# Reshaping a minibinder for a cyanobacterial target

A tryptophan on a helix is the landmark of this site, which also spans a neighbouring pair of strands. The target is the N-terminus of a disulfide bond isomerase protein from Cyanophyceae. All structures and effects on binding described here are computed predictions, not laboratory measurements.

Target sequence: MNTKVLSIELTEVTGLFKVMVSIGENCHEFTMTAETDKMGDRQVHLINGDEKFWELFKFNQHLAQGLYNLTAKAYNGEAIEVPQDIGQFYADLPRNLVS

Starting binder, 94 residues: NEKKLIELLKKFSAEEVEDLIDFLKKVFKKNKKKRFFYFEINDDDDDFNDLLKLLNFFFWEAEEDDDPEEIFEELLRLFEEVLEELEEAEAEKQ

Every change is made to the binder and judged against the baseline, the best design so far.

## Trial 1: p.Asp45Trp

Q: Loop residue Asp45 forms a salt bridge with target Arg42. How would binding shift with p.Asp45Trp?

A: It would probably not shift, so the baseline stays. Tryptophan and binder Ile41 both pack against Arg42, perhaps offsetting the lost charge pairing.

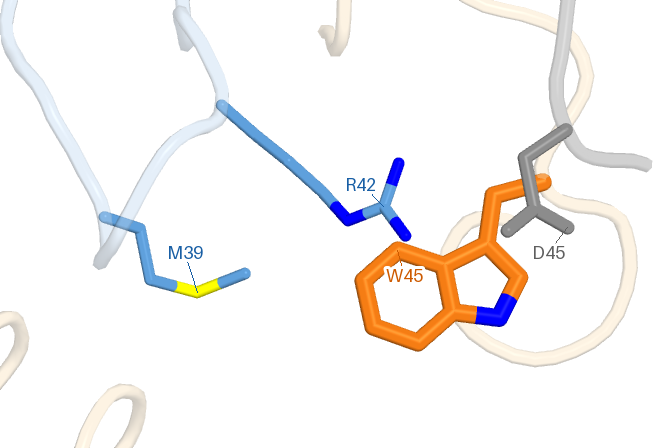
The p.Asp45Trp change, with the old side chain gray, the new one orange, and target Met39 and Arg42 blue. Only one of the repeated predictions is pictured each time, with dashes for its possible hydrogen bonds; the text counts only contacts that most of the models share.

## Trial 2: p.Arg35Lys, p.Phe57Leu

Q: Loop residue Arg35 rests on target Trp54, while Phe57 in helix 3 grazes target Gln61. Are these changes tolerated without loss of affinity?

A: Yes, predicted affinity is unchanged, and the baseline stays. Both replacements keep similar chemistry and the same contacts.

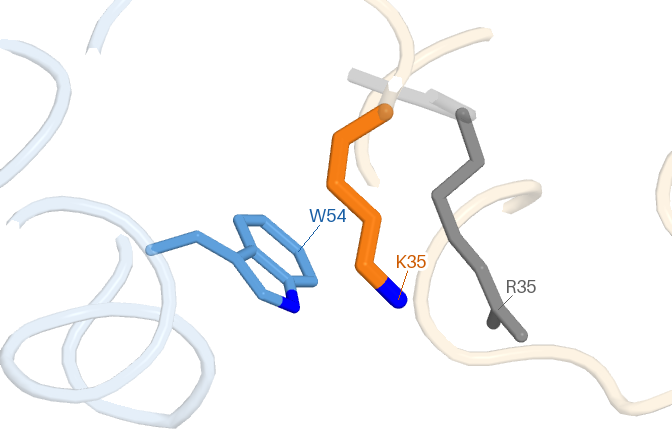
The p.Arg35Lys change beside target Trp54.

## Trial 3: p.Phe23His, p.Asp43His

Q: Phe23 in helix 2 covers target Asp37, Lys38, Met39 and Val44, and loop residue Asp43 pairs with target Arg42. Do two histidines make a better binder?

A: No, it is predicted to be no different, and neither is kept. His23 retains target Asp37 and Met39 while His43 picks up Val44, which may compensate.

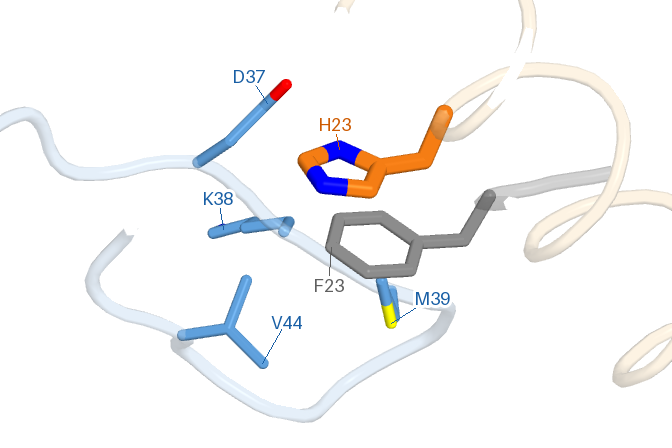
The p.Phe23His change with target Asp37, Lys38, Met39 and Val44.

## Trial 4: p.Asp19Glu, p.Lys30Ile, p.Phe48Leu

Q: In helix 2, Asp19 touches target Gly40 and Lys30 pairs with target Glu35. Phe48 in helix 3 meets target Met39, Arg42 and Val44. Tighter or looser after these changes?

A: Looser, by prediction, so the baseline stays. Glu19 makes only glancing contact, Ile30 loses the salt bridge, and Leu48 misses Val44. Any of these losses could contribute.

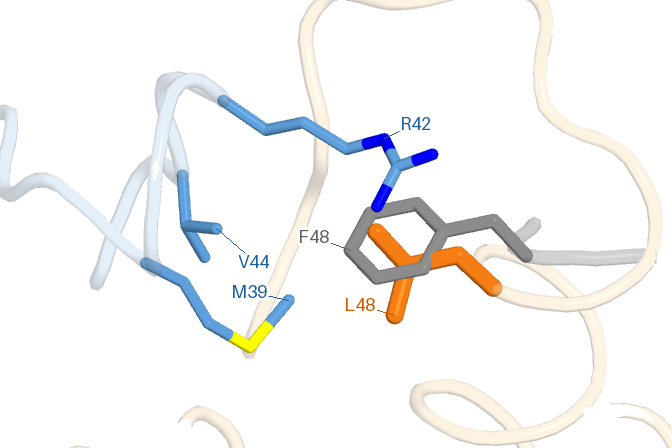
The p.Phe48Leu change with target Met39, Arg42 and Val44.

## Trial 5: p.Phe37His, p.Asp65Thr

Q: Loop residue Phe37 lies against target Leu46 and Asn48, while Asp65 in helix 3 has no lasting contact. Can I order this variant without losing binding?

A: Yes, binding is expected to hold steady, and the baseline stays. His37 only skims the target, but a new hydrogen bond from the binder's Phe36 backbone to Asn48 may compensate.

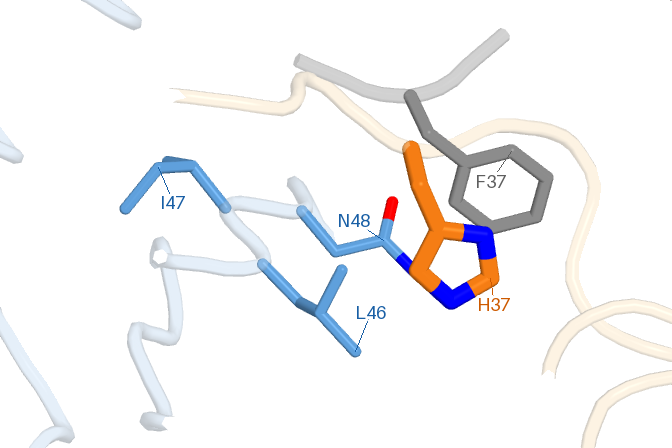
The p.Phe37His change with target Leu46, Ile47 and Asn48.

## Trial 6: p.Phe23Leu, p.Lys26Arg, p.Glu61Asp

Q: Phe23 covers the target's strands, nearby Lys26 pairs with target Asp37, and Glu61 in helix 3 has no stable partner. Does this variant outperform the baseline?

A: No, predicted performance is on par, and it is set aside. Leu23 loses target Lys38 and Met39. Arg26 keeps the salt bridge and hydrogen-bonds to the Lys38 backbone, possibly balancing that loss.

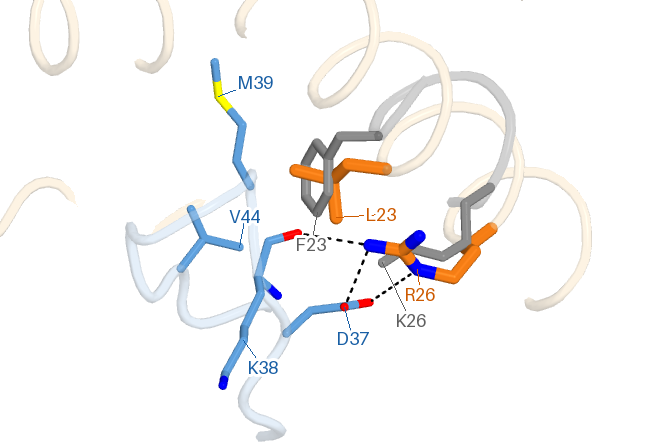
The p.Phe23Leu and p.Lys26Arg changes with target Asp37, Lys38, Met39 and Val44.

## Trial 7: p.Glu64Arg

Q: Glu64 in helix 3 forms a salt bridge with target Lys58. How would binding shift with p.Glu64Arg?

A: It is predicted to strengthen, making this the baseline. Arg64 lies against target Trp54 and Phe59, and binder Arg35 gains a salt bridge to target Glu51. Arginine's long chain and flat tip plausibly suit this aromatic patch better than a carboxylate does.

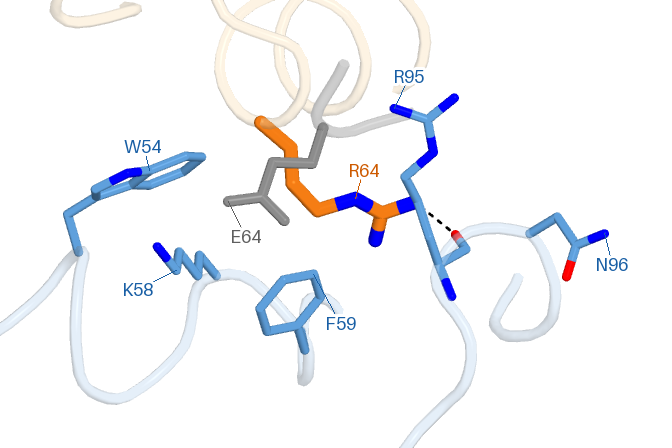
The p.Glu64Arg change with target Trp54, Lys58, Phe59, Arg95 and Asn96.

## Trial 8: p.Phe36Leu, p.Phe48Tyr, p.Phe57His

Q: Loop residue Phe36 and helical Phe57 only brush the target, while Phe48 meets target Met39 and Arg42. Are these changes tolerated?

A: Yes, with computed affinity unchanged, so the baseline stays. Tyr48 keeps both contacts, His57 hydrogen-bonds to target Gln61, and Leu36 gives up contacts that were probably worth little.

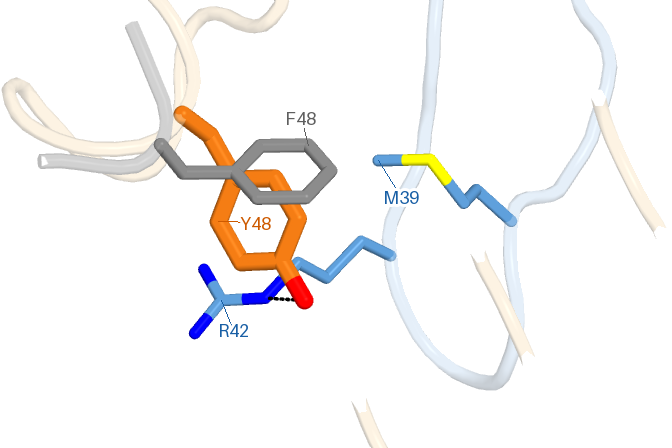
The p.Phe48Tyr change with target Met39 and Arg42.

## Trial 9: p.Arg35Gly, p.Phe37Val

Q: Arg35 pairs with target Glu51, and Phe37 touches target Leu46 and Asn48. Does shrinking both make a better binder?

A: No, it is modelled as no different and is not kept. The salt bridge disappears and Val37 retains only Leu46, but a hydrogen bond from the binder's Phe36 backbone to Asn48 may offset this.

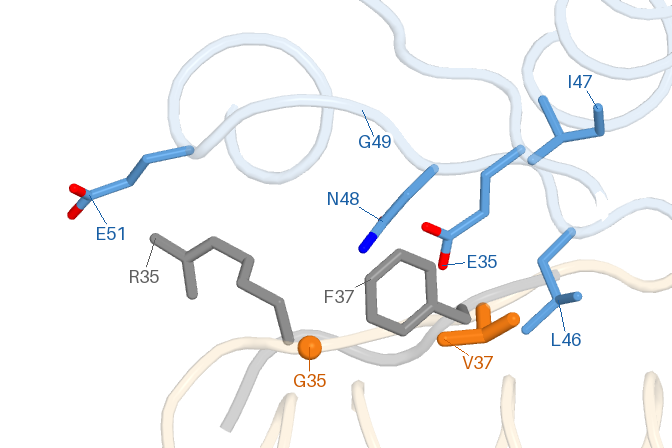
The p.Phe37Val and p.Arg35Gly changes with target Glu35, Leu46, Ile47, Asn48, Gly49 and Glu51.

## Trial 10: p.Phe36Tyr, p.Asp45Glu

Q: Phe36 grazes target Ile47, Asn48 and Tyr68, and Asp45 pairs with target Arg42. Tighter or looser after these loop changes?

A: Tighter, by prediction, and both join the baseline. Tyr36 packs against target Trp54, and its backbone hydrogen-bonds to Tyr68. Glu45 disengages, while binder Asn42 gains contacts with target Gln43 and His45. Better seating of both loops may explain the gain, though neither change is isolated.

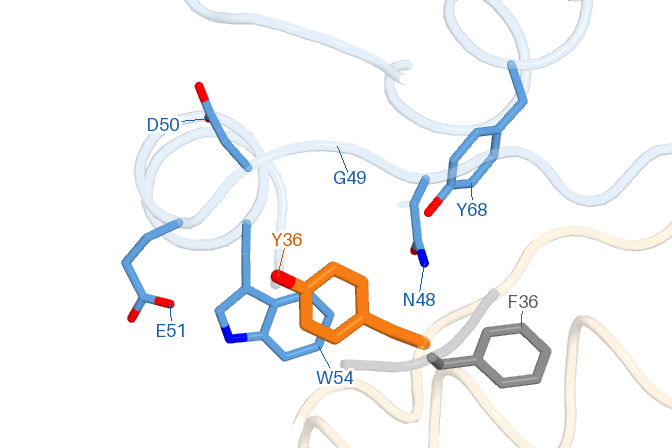
The p.Phe36Tyr change with target Asn48, Gly49, Asp50, Glu51, Trp54 and Tyr68.

## Trial 11: p.Phe37Ile

Q: Phe37 now rests on target Asn48. Can I order p.Phe37Ile without losing binding?

A: No, predicted binding drops, and the baseline stays. Ile37 only skims the strand, and binder Asp19, Phe23 and Ile41 each lose a contact. Histidine and valine are tolerated in earlier combinations, so the cost may depend on context.

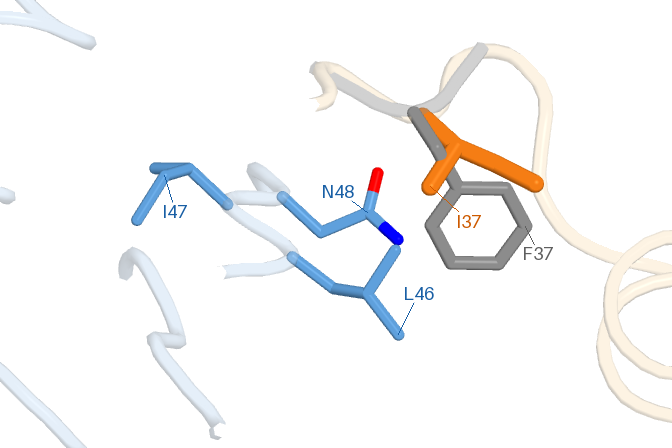
The p.Phe37Ile change with target Leu46, Ile47 and Asn48.

## Trial 12: p.Lys34Asn, p.Phe37Ile, p.Glu40Gln

Q: Loop residue Lys34 grazes target Asn48, Phe37 rests on it, and strand residue Glu40 pairs backbones with target His45. Does this variant outperform the baseline?

A: No, it is predicted to underperform and is dropped. Gln40 adds contacts with target His45 and Ala72, while Asn34 and Ile37 touch only lightly. Since p.Phe37Ile is unfavorable alone, it probably contributes.

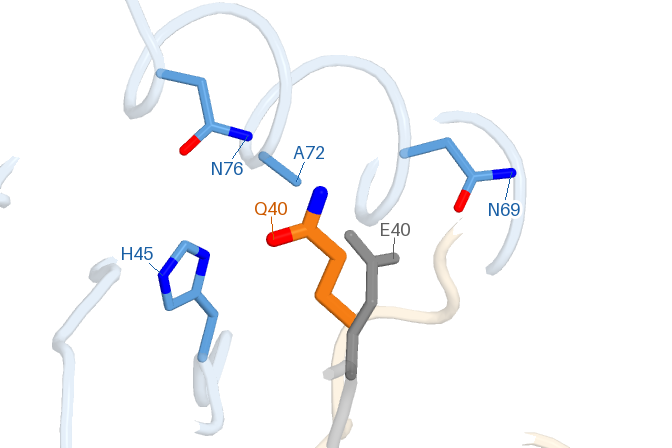
The p.Glu40Gln change with target His45, Asn69, Ala72 and Asn76.

## Trial 13: p.Ile41Tyr, p.Arg64Leu

Q: Loop residue Ile41 touches target Arg42, and Arg64 lies on target Trp54 and Phe59. How would binding shift with these changes?

A: No shift is predicted, so the baseline stays. Tyr41 extends to target Gln43 and Val44. Leu64 keeps both aromatic partners, suggesting that packing matters more there than positive charge.

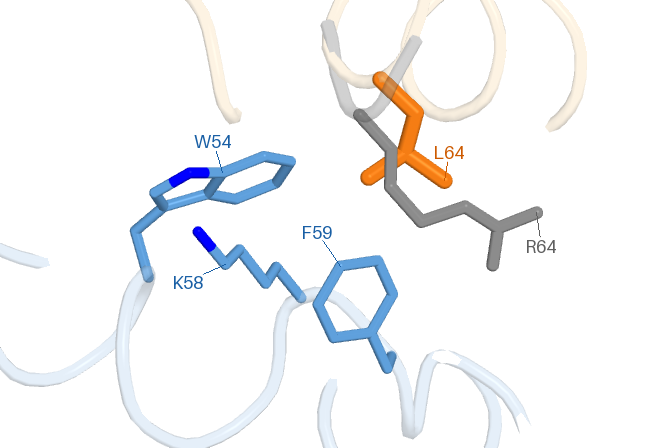
The p.Arg64Leu change with target Trp54, Lys58 and Phe59.

## Trial 14: p.Phe23Thr, p.Asn42Tyr

Q: Phe23 spans both target strands. Loop residue Asn42 pairs backbones with target Gln43 and hydrogen-bonds to target His45. Are these changes tolerated?

A: No, modelled affinity falls, and neither is kept. Thr23 reaches target Gly40 but loses Asp37, Val44 and Leu46, while Tyr42 loses both hydrogen bonds. Either change could be responsible.

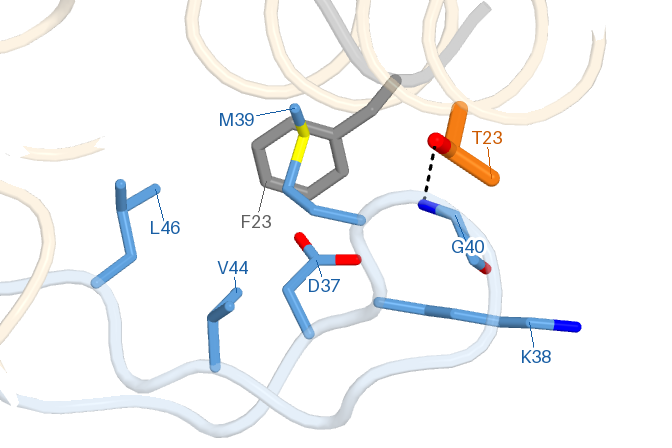
The p.Phe23Thr change with target Asp37, Lys38, Met39, Gly40, Val44 and Leu46.

## Trial 15: p.Asp19Leu, p.Glu63Phe

Q: Asp19 touches target Met39 and Gly40, and Glu63 in helix 3 touches target Trp54. Do hydrophobic replacements make a better binder?

A: No, a worse one is predicted, and the baseline stays. Leu19 retains only Gly40, Phe63 finds no new partner, and binder Glu16 loses its salt bridge to target Arg42. The added hydrophobic surface seems to earn little.

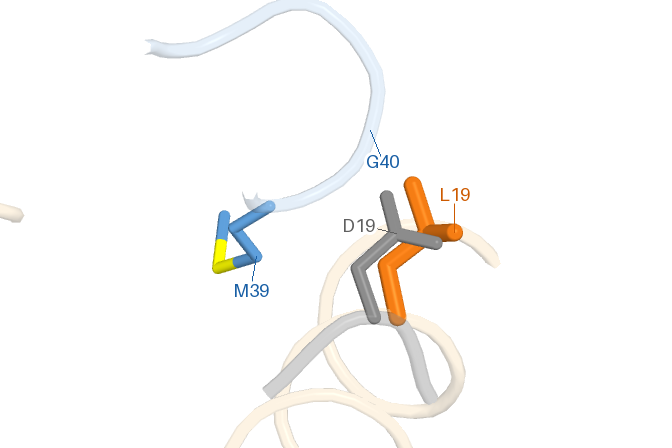
The p.Asp19Leu change with target Met39 and Gly40.

## Trial 16: p.Glu40Gln

Q: Glu40 pairs backbones with target His45. Tighter or looser after p.Glu40Gln alone?

A: Looser, by prediction, so the baseline stays. Gln40 keeps that pairing and packs against target His45 and Ala72, which does not explain the drop. Contacts lost by binder Asp19, Lys26 and Ile41 might.

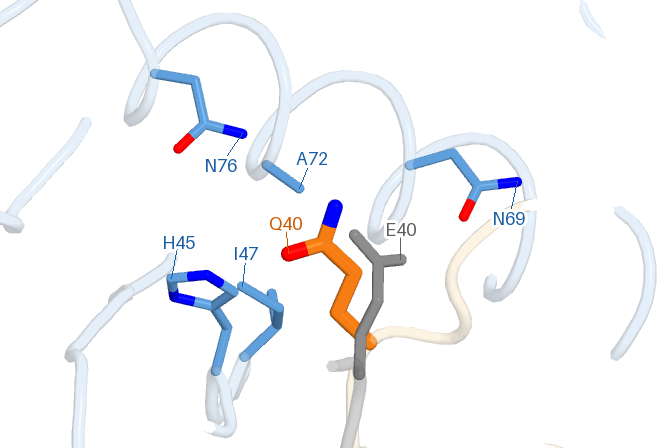
The p.Glu40Gln change with target His45, Ile47, Asn69, Ala72 and Asn76.

## Trial 17: p.Tyr38Asn, p.Glu40Gln, p.Phe48Met

Q: Strand residues Tyr38 and Glu40 pair backbones with target Ile47 and His45. Tyr38 also packs against target Ile47 and Tyr68 and hydrogen-bonds to Asn69, while Phe48 meets target Met39 and Arg42. Can I order this variant without losing binding?

A: Yes, predicted binding improves greatly, and it becomes the baseline. Both backbone pairings persist, Asn38 hydrogen-bonds to target Gln65, Gln40 takes over Asn69, and Met48 keeps the same partners. The smaller residue at 38 may let Gln40, unfavorable alone, settle differently, but the credit belongs to the combination.

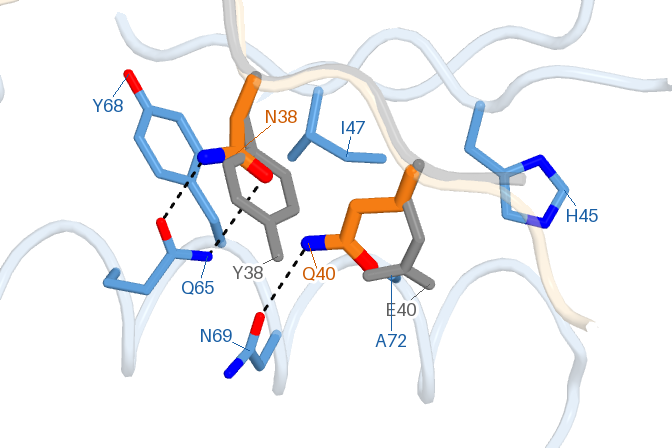
The p.Tyr38Asn and p.Glu40Gln changes with target His45, Ile47, Gln65, Tyr68, Asn69 and Ala72.

## Trial 18: p.Asp46Glu, p.Asn56Lys

Q: Loop residue Asp46 forms a salt bridge with target Arg42, and Asn56 in helix 3 grazes target Gln61. Does this variant outperform the baseline?

A: No, it is predicted to underperform by a wide margin and is dropped. Glu46 loses Arg42, Lys56 makes only glancing contact, and binder Lys34 and Tyr36 lose contacts with target Asn48. The longer acid may fit poorly, though binder Glu45 picks up Arg42 and the lysine could share the blame.

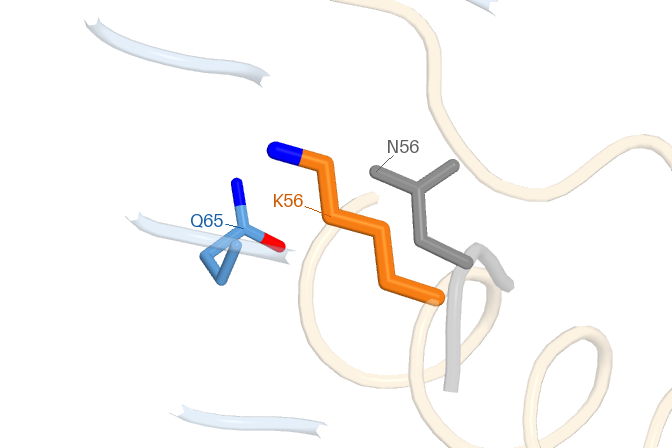
The p.Asn56Lys change beside target Gln65.

## The resulting design

The best design comes from trial 17 and is predicted to bind far better than the start. It carries p.Phe36Tyr, p.Tyr38Asn, p.Glu40Gln, p.Asp45Glu, p.Phe48Met and p.Glu64Arg.

Final sequence: NEKKLIELLKKFSAEEVEDLIDFLKKVFKKNKKKRYFNFQINDDEDDMNDLLKLLNFFFWEAERDDDPEEIFEELLRLFEEVLEELEEAEAEKQ

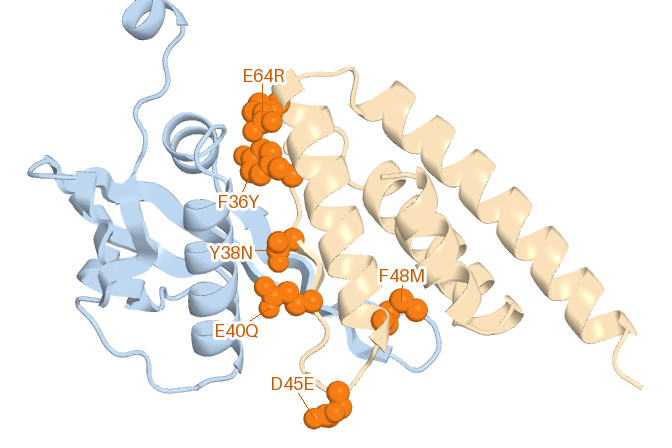
The final complex, with the target pale blue, the binder pale orange, and side chains that differ from the start as orange spheres.

## What this target wants

The predictions favor a binder strand whose positions 38 and 40 pair backbones with target Ile47 and His45, carrying Asn38 and Gln40 in combination with Met48. Around target Trp54, they favor broad packing from binder Tyr36, Trp60 (never varied) and arginine or leucine at 64. Across the target's strands, they favor a bulky residue at binder position 23, a basic one at 26 facing target Asp37, and the acids Glu16 and Asp46 facing target Arg42.

They argue against p.Phe37Ile and against p.Glu40Gln alone. Other warnings apply to combinations: p.Asp19Glu with p.Lys30Ile and p.Phe48Leu, p.Phe23Thr with p.Asn42Tyr, p.Asp19Leu with p.Glu63Phe, and especially p.Asp46Glu with p.Asn56Lys.